Q: What chemical problem does this site pose for a binder?

A: The target, riboflavin kinase from Alistipes, presents leucines and phenylalanines interspersed with charged and polar groups. A binder has to cover the greasy surfaces without stranding those polar groups away from water or a hydrogen-bond partner. Every structure and outcome here is computed, and none is measured.

Q: The target sequence is: MECIITGTVIHGKKLGRSLGFPTANLLIDPSLEIANGVYAGRVALTGKPYGALVNIGYNPTVPTGGKRLLEAHLLDFSGDLYGRTISVELVAFLRPEQKFASLDELRERIEQDKTEIIKILETC

The starting design, a 63-residue minibinder, is: SDEEMREFERYARRLEQYFKAGDYKSLAELAIEFAQRAKNYEDPDVKRKARSMLEVVAYLFMF

Computed backbone of the complex, before any changes:
Amino acid sequence: MECIITGTVIHGKKLGRSLGFPTANLLIDPSLEIANGVYAGRVALTGKPYGALVNIGYNPTVPTGGKRLLEAHLLDFSGDLYGRTISVELVAFLRPEQKFASLDELRERIEQDKTEIIKILETC
Amino acid sequence: SDEEMREFERYARRLEQYFKAGDYKSLAELAIEFAQRAKNYEDPDVKRKARSMLEVVAYLFMF
């Protein structure tokens, strides 16, 4: 798919930074014709491409009718992108958001997502 | 060490208990405490498991 979302990274209320897994959060226009869900993405920083696990949806910490939020976790990246303007390329839709019965179930799905993202980006 | 592995397993069990209870505030608070402790684990297997668990919790709050 050909979709690039550009924006300035804002702080979310997610605890990922405190756990050592910061995410890049972008506000996006809620009228954009992009399905909510989990995507394989790509972000170029200083000429170096990074794969990303991307979620598009409504942030539960933002009131109903708030702006849609893009959350990106860059694979094999450490650092804080707050305040920077970045472009996130959406390469492929992976799945809708889902609930999990256990943390082990979530872990297994995250590993599947990462494997799929790597495979997709190697073939694109 | 066996001591570090047993400590990790206690944290993992407590995190799971809060998740299943739907107590996400307590889950987040415990995860932050665990992240601070995990910086000092010396056993490579425990370090790896701790980082994996912290990543899972971080992803949980991403969605």

How do they meet in the model?

A: The binder's third helix supplies most of the interface, reaching target residues including Phe21, His73, Leu106 and Ile110. Its first helix rests against the target's Phe100 to Leu103, and its second against the target's Leu15, Ser18 and Leu19. Each trial modifies the baseline, meaning the best design so far, and is compared with it.

Q: Trial 1 makes the substitution Phe61Leu in the third helix. What happens?

A: It is a predicted loss, so the baseline stays. Both side chains lie against target Leu15, while the position's backbone hydrogen bond moves from target Lys14 to Lys13. That small rearrangement does not clearly explain the result.

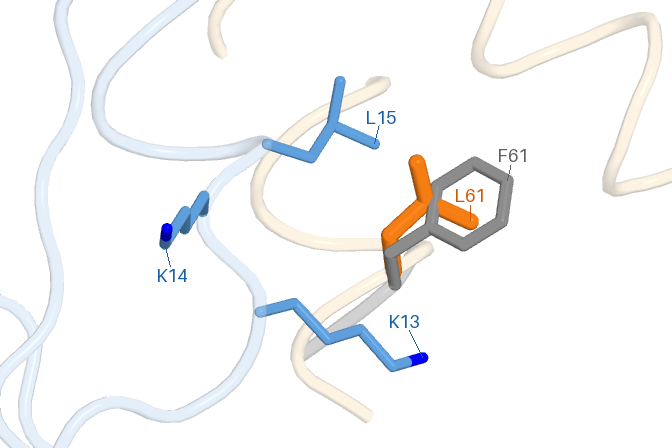
Phe61Leu is shown beside target Lys13, Lys14 and Leu15, with the old side chain gray, the new one orange and target residues blue. The close-ups each come from a single predicted structure, whose polar contacts are dashed; the description keeps to bonds found in a majority of the models.

Q: What about trial 2, with Ala58Leu, Tyr59Thr and Met62Arg in the same helix?

A: Predicted affinity falls sharply, and none is kept. Leu58 extends beyond target Phe21 to Leu15, Gly16 and Leu19, and Arg62 gains a hydrogen bond to target Asn55 and a salt bridge to Glu97. Thr59, however, retains only target Ile110, giving up the tyrosine's contact with Leu53 and hydrogen bond to His73. Putting a small polar group or a charge in partly buried surroundings may be costly, but the effects cannot be separated.

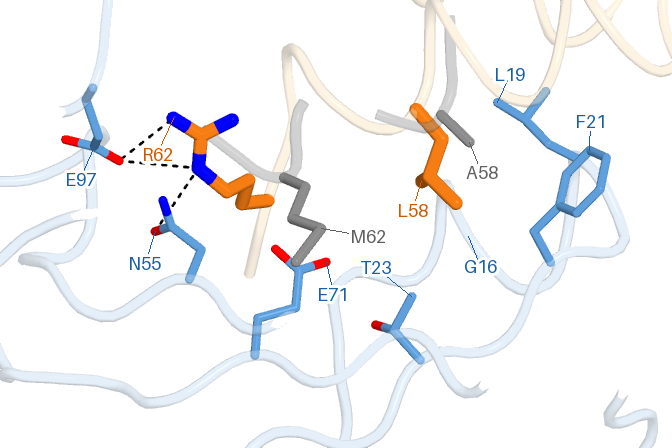
Met62Arg and Ala58Leu are shown with target Leu19, Phe21, Asn55, Glu71 and Glu97.

Q: Trial 3 pairs Met53Asn with Met62Trp, also in the third helix. How does it fare?

A: The pair is computed to be unfavorable and is dropped. Binder Met53 only grazes target Leu103, whereas Asn53 hydrogen-bonds to target Arg107. Trp62 leaves the methionine's partners, target Asn55 and Glu71, for Thr23, Leu53 and His73, and binder Phe63 loses target Val38. The bulky indole may disturb how the helix end sits, though either substitution could be responsible.

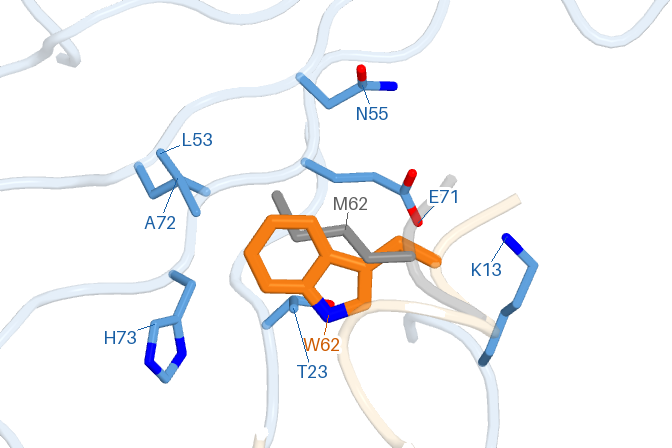
Met62Trp is shown among target Thr23, Leu53, Asn55, Glu71 and His73.

Q: Trial 4 combines Lys20Gln in the first helix with Ala58Leu and Tyr59Val. What is the result?

A: This is a predicted gain, and all three enter the baseline. Gln20 hydrogen-bonds to the backbone of target Ala101, which the lysine hardly reaches. Leu58 keeps target Phe21 and adds Thr23 and His73. Val59 keeps target Leu53 and Ile110 but releases His73, which now hydrogen-bonds to binder Glu55. Valine resembles trial 2's threonine in shape but is nonpolar, which may suit these neighbors better. Other substitutions differ too, so the credit belongs to the set.

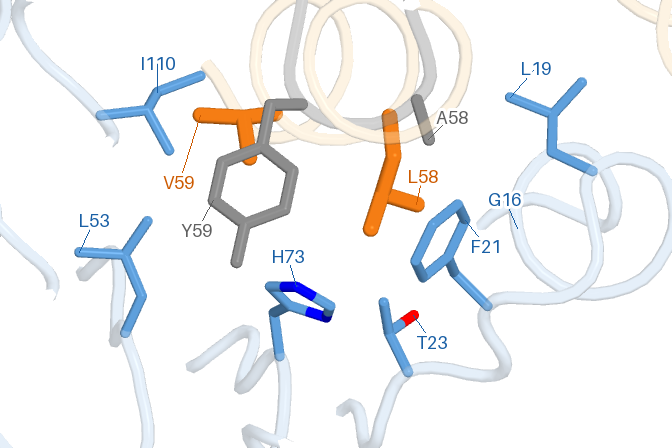
Tyr59Val and Ala58Leu are shown with target Phe21, Thr23, Leu53, His73 and Ile110.

Q: Trial 5 changes the binder's terminal residue, Phe63Trp. What follows?

A: Predicted affinity falls, and phenylalanine stays. It touches target Val38, Asn55 and Glu97; tryptophan trades Glu97 for target Leu53 and Arg95 and hydrogen-bonds to Asn55. The added contacts do not account for a loss, although such a large ring may fit this partly polar spot poorly.

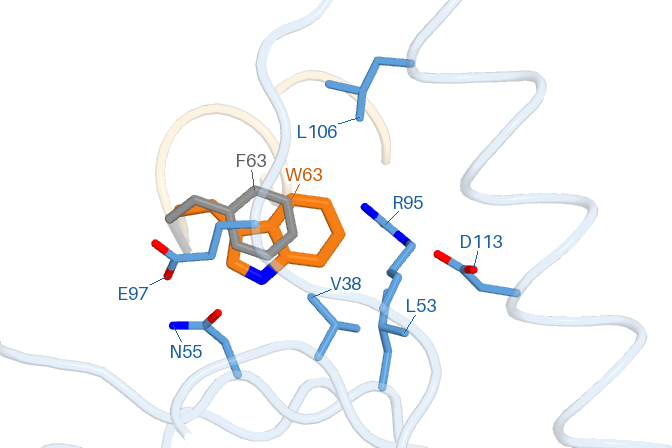
Phe63Trp is shown with target Val38, Leu53, Asn55, Arg95 and Glu97.

Q: And trial 6, with Met53Arg and Val56Thr in the third helix?

A: Together they are predicted to be helpful, and both carry forward. Where the methionine makes little contact, Arg53 forms a salt bridge with target Asp104, despite lying near the positive Arg107. Thr56 occupies valine's place among target Leu103, Leu106, Arg107 and Ile110. The new charge pair is a plausible cause, but this trial does not isolate it.

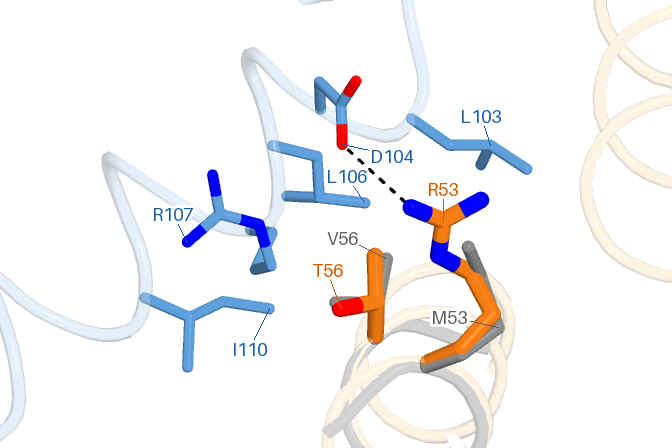
Val56Thr and Met53Arg are shown with target Leu103, Asp104, Leu106, Arg107 and Ile110.

Q: Trial 7 puts Arg51Pro and Leu60Lys into that helix. What do they do?

A: They bring a predicted loss and are discarded. Pro51 largely loses the arginine's contact with target Phe21, and Lys60 only brushes target Leu106, against which the leucine rests. Proline lacks the backbone hydrogen that helices use for bonding, and lysine brings charge to a greasy surface, so either could be at fault.

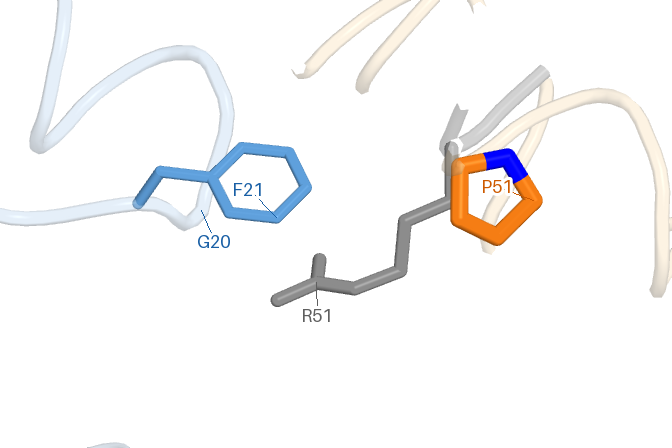
Arg51Pro is shown beside target Gly20 and Phe21.

Q: How does trial 8 turn out, with Gln36Leu in the second helix and Val59Met?

A: It is computed to be unfavorable, leaving the baseline unchanged. Leu36 loses the glutamine's faint contact with target Ser18. Met59 keeps target Ile110 but exchanges Leu53 for His73. A compact side chain may fit better beside binder Leu58, though the substitution at 36 could also matter.

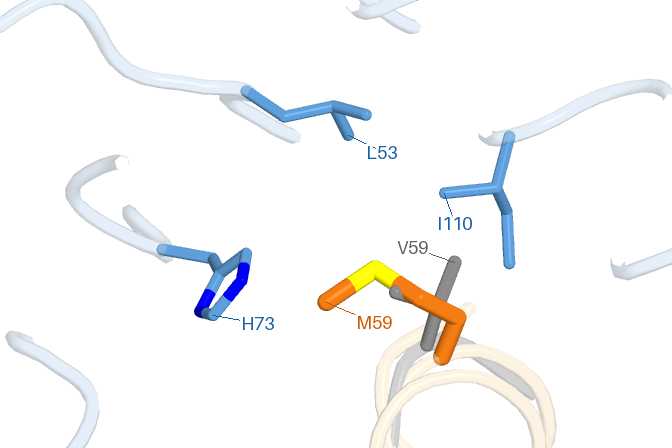
Val59Met is shown with target Leu53, His73 and Ile110.

Q: Trial 9 applies Phe61Leu to the current baseline. What is predicted?

A: Essentially no change, and it is not adopted. Leucine covers target Leu15 as phenylalanine does, while binder Val57 loses target Leu19. The contrast with trial 1 suggests that a substitution's cost depends on the surrounding design.

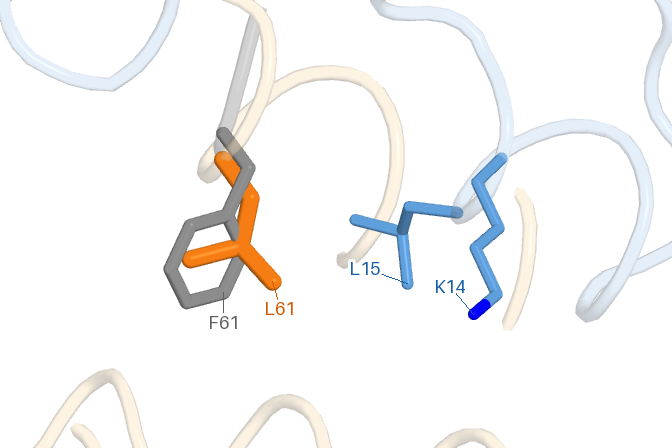
Phe61Leu is shown next to target Lys14 and Leu15.

Q: What of Lys47Arg, earlier in the third helix, in trial 10?

A: It is predicted to be harmless but offers no advantage, so lysine stays. Neither side chain makes lasting contact with the target, and the positive charge is conserved.

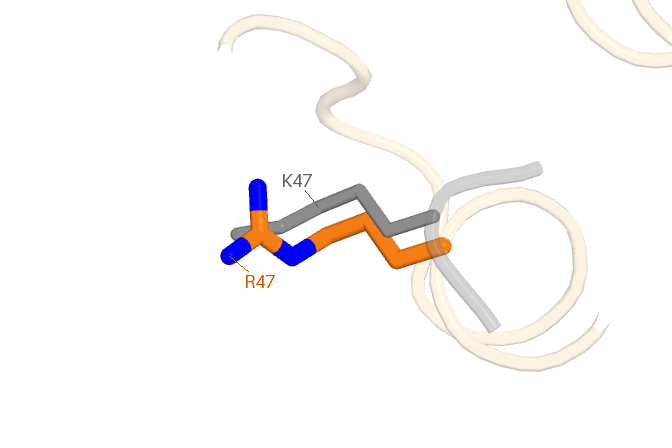
Lys47Arg is shown with no target residue near enough to draw.

Q: Trial 11 is Thr56Trp. How does the design respond?

A: With a large predicted loss, so threonine remains. Trp56 keeps target Arg107 and Ile110 and hydrogen-bonds to Glu111, but loses Leu103 and Leu106. The salt bridge from binder Arg53 to target Asp104 also disappears. The indole is probably too large for a space that accommodates valine or threonine.

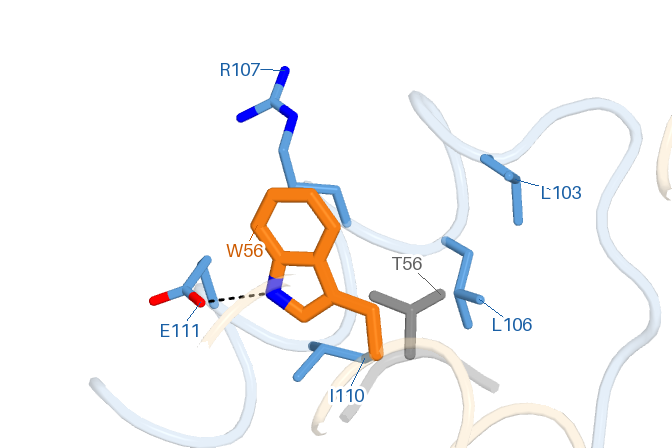
Thr56Trp is shown among target Leu103, Leu106, Arg107, Ile110 and Glu111.

Q: What does Phe63Gln do in trial 12?

A: Predicted affinity rises, and Gln63 joins the baseline. A hydrogen bond to target Arg95 replaces the ring's contacts with Val38, Asn55 and Glu97. Binder Met62 also settles against target Asn55, while binder Val59 loses target Leu53. Taken with trial 5, this suggests that the terminus is better served by a flexible polar side chain than by an aromatic one.

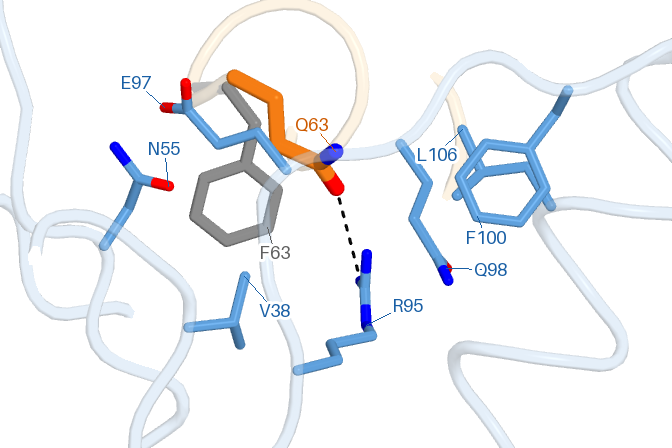
Phe63Gln is shown with target Val38, Asn55, Arg95 and Glu97.

Q: Trial 13 makes Phe61Leu with Gln63 in place. What comes of it?

A: Predicted affinity holds about level, and the baseline stands. Leu61 still meets target Leu15 but lacks the backbone hydrogen bond to Lys13. Binder Ala28 and Val57 lose target Leu15 and Leu19 respectively, while binder Val59 regains target Leu53. These shifts may offset each other or simply matter little.

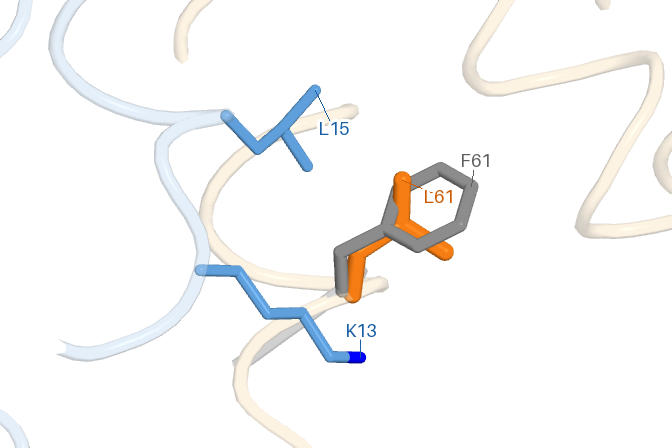
Phe61Leu is shown beside target Lys13 and Leu15.

Q: Trial 14 joins Glu16Arg in the first helix to Glu55Ile and Phe61Tyr in the third. What is the outcome?

A: The combination is predicted to be harmful and is set aside. Arg16 loses the glutamate's contact with target Ser102 and its hydrogen bond to the Leu103 backbone. Ile55 still touches target Phe21 and His73, but cannot hydrogen-bond to His73 or form the salt bridge with Lys114. Tyr61 preserves the phenylalanine's contacts, while binder Arg53 loses its bridge to target Asp104. The missing polar interactions are a likely cause, with no single substitution isolated.

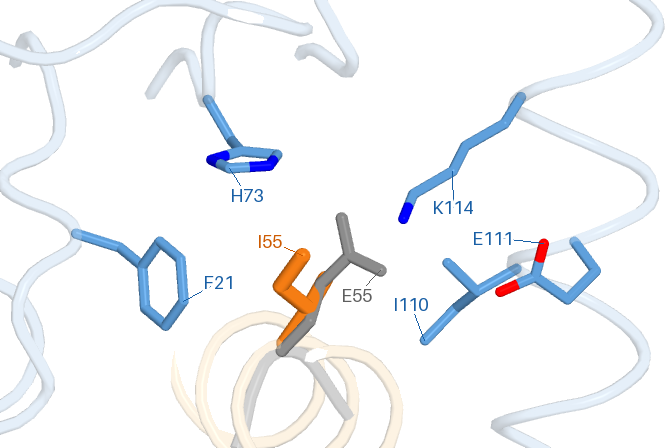
Glu55Ile is shown with target Phe21, His73, Glu111 and Lys114.

Q: And Lys25Glu, in the second helix, with Thr56Val in trial 15?

A: The pair is computed to be about neutral and is not kept. Neither residue at 25 engages the target, and Val56 has the same neighbors as threonine. The hydroxyl therefore seems dispensable, which points indirectly to Arg53 in trial 6.

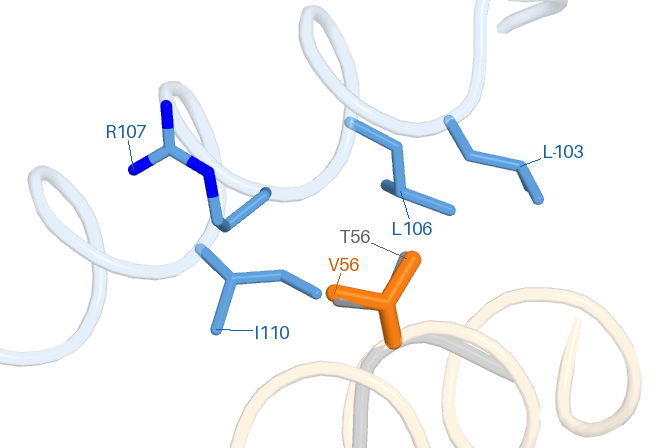
Thr56Val is shown among target Leu103, Leu106, Arg107 and Ile110.

Q: Trial 16 makes Leu15Val and Gln20Ser in the binder's first helix, plus Arg51Phe. Where does that lead?

A: To a predicted loss, so none carries forward. Binder residue 15 only skims target Leu103 either way, and Phe51 meets target Phe21 as arginine does. Ser20 loses the hydrogen bond to target Ala101, and binder Phe19 slips off target Phe100. Serine's shorter reach may loosen the first helix's hold, though the other substitutions could contribute.

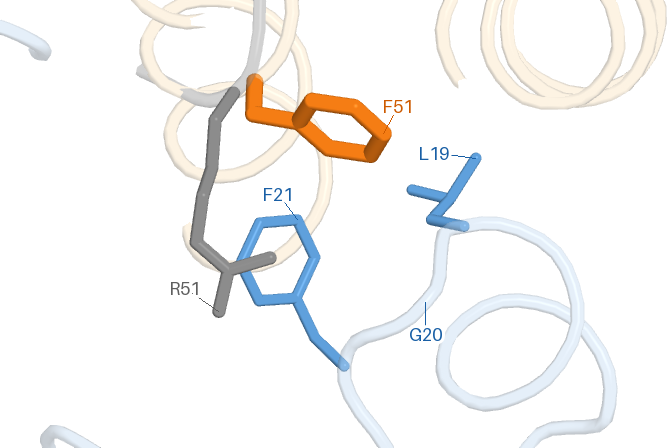
Arg51Phe is shown beside target Leu19, Gly20 and Phe21.

Q: Trial 17 combines Thr56Val and Phe61Leu. How do they fare together?

A: They are predicted to be harmless, without displacing the baseline. Val56 keeps the threonine's partners, and Leu61 keeps target Leu15 while losing the backbone hydrogen bond to Lys13. Both positions appear to tolerate these conservative replacements here.

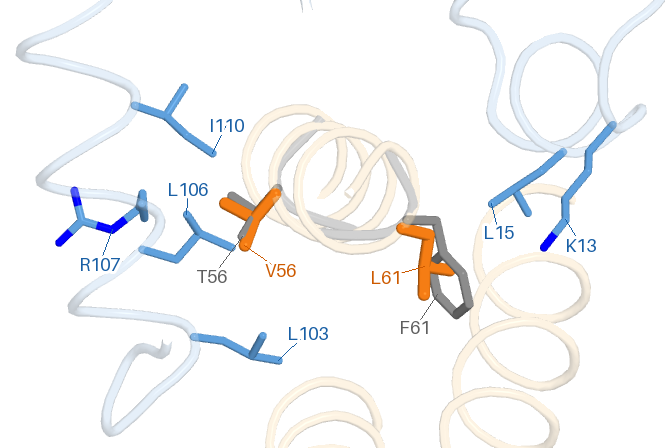
Thr56Val and Phe61Leu are shown with target Lys13, Leu15, Leu103, Leu106 and Ile110.

Q: Which design is best overall?

A: The baseline from trial 12, carrying Lys20Gln, Met53Arg, Val56Thr, Ala58Leu, Tyr59Val and Phe63Gln. It shows a large predicted gain over the start, and its interface is modelled with confidence.

Its sequence is: SDEEMREFERYARRLEQYFQAGDYKSLAELAIEFAQRAKNYEDPDVKRKARSRLETVLVLFMQ

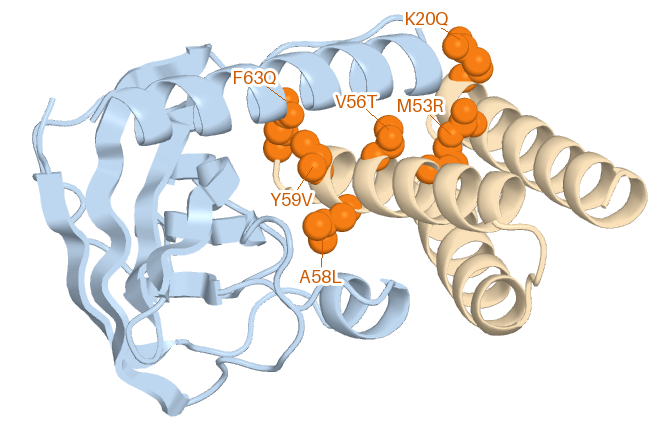
The whole final complex is shown with the target pale blue, the binder pale orange and side chains that differ from the start as orange spheres.

Q: What does this target want from a binder?

A: The predictions favor a third helix whose contact face is mostly nonpolar and carefully sized. That means binder Leu58 against target Phe21 and His73, a compact Val59 against target Ile110, Leu60 against target Leu106, and a small threonine or valine at 56. Binder Phe61 covers target Leu15, with leucine tolerated in the later baselines, and the flexible Met62 lies along target Asn55 and Glu71. From the first helix, Phe19 covers target Phe100 and Leu103.

Around that core, the predictions favor polar partners: binder Glu16 and Gln20 for the target backbone at Leu103 and Ala101, Arg53 for target Asp104, Glu55 for target His73 and Lys114, and Gln63 for target Arg95. Of the retained substitutions, only Phe63Gln is supported by a trial of its own.

They disfavor tryptophan at binder position 56 most clearly, and aromatic bulk at 63. With less certainty, because the substitutions come in groups, they also disfavor proline at 51, lysine at 60, threonine or methionine at 59, arginine or tryptophan at 62, and removing the hydrogen-bonding partners at 16, 20 and 55.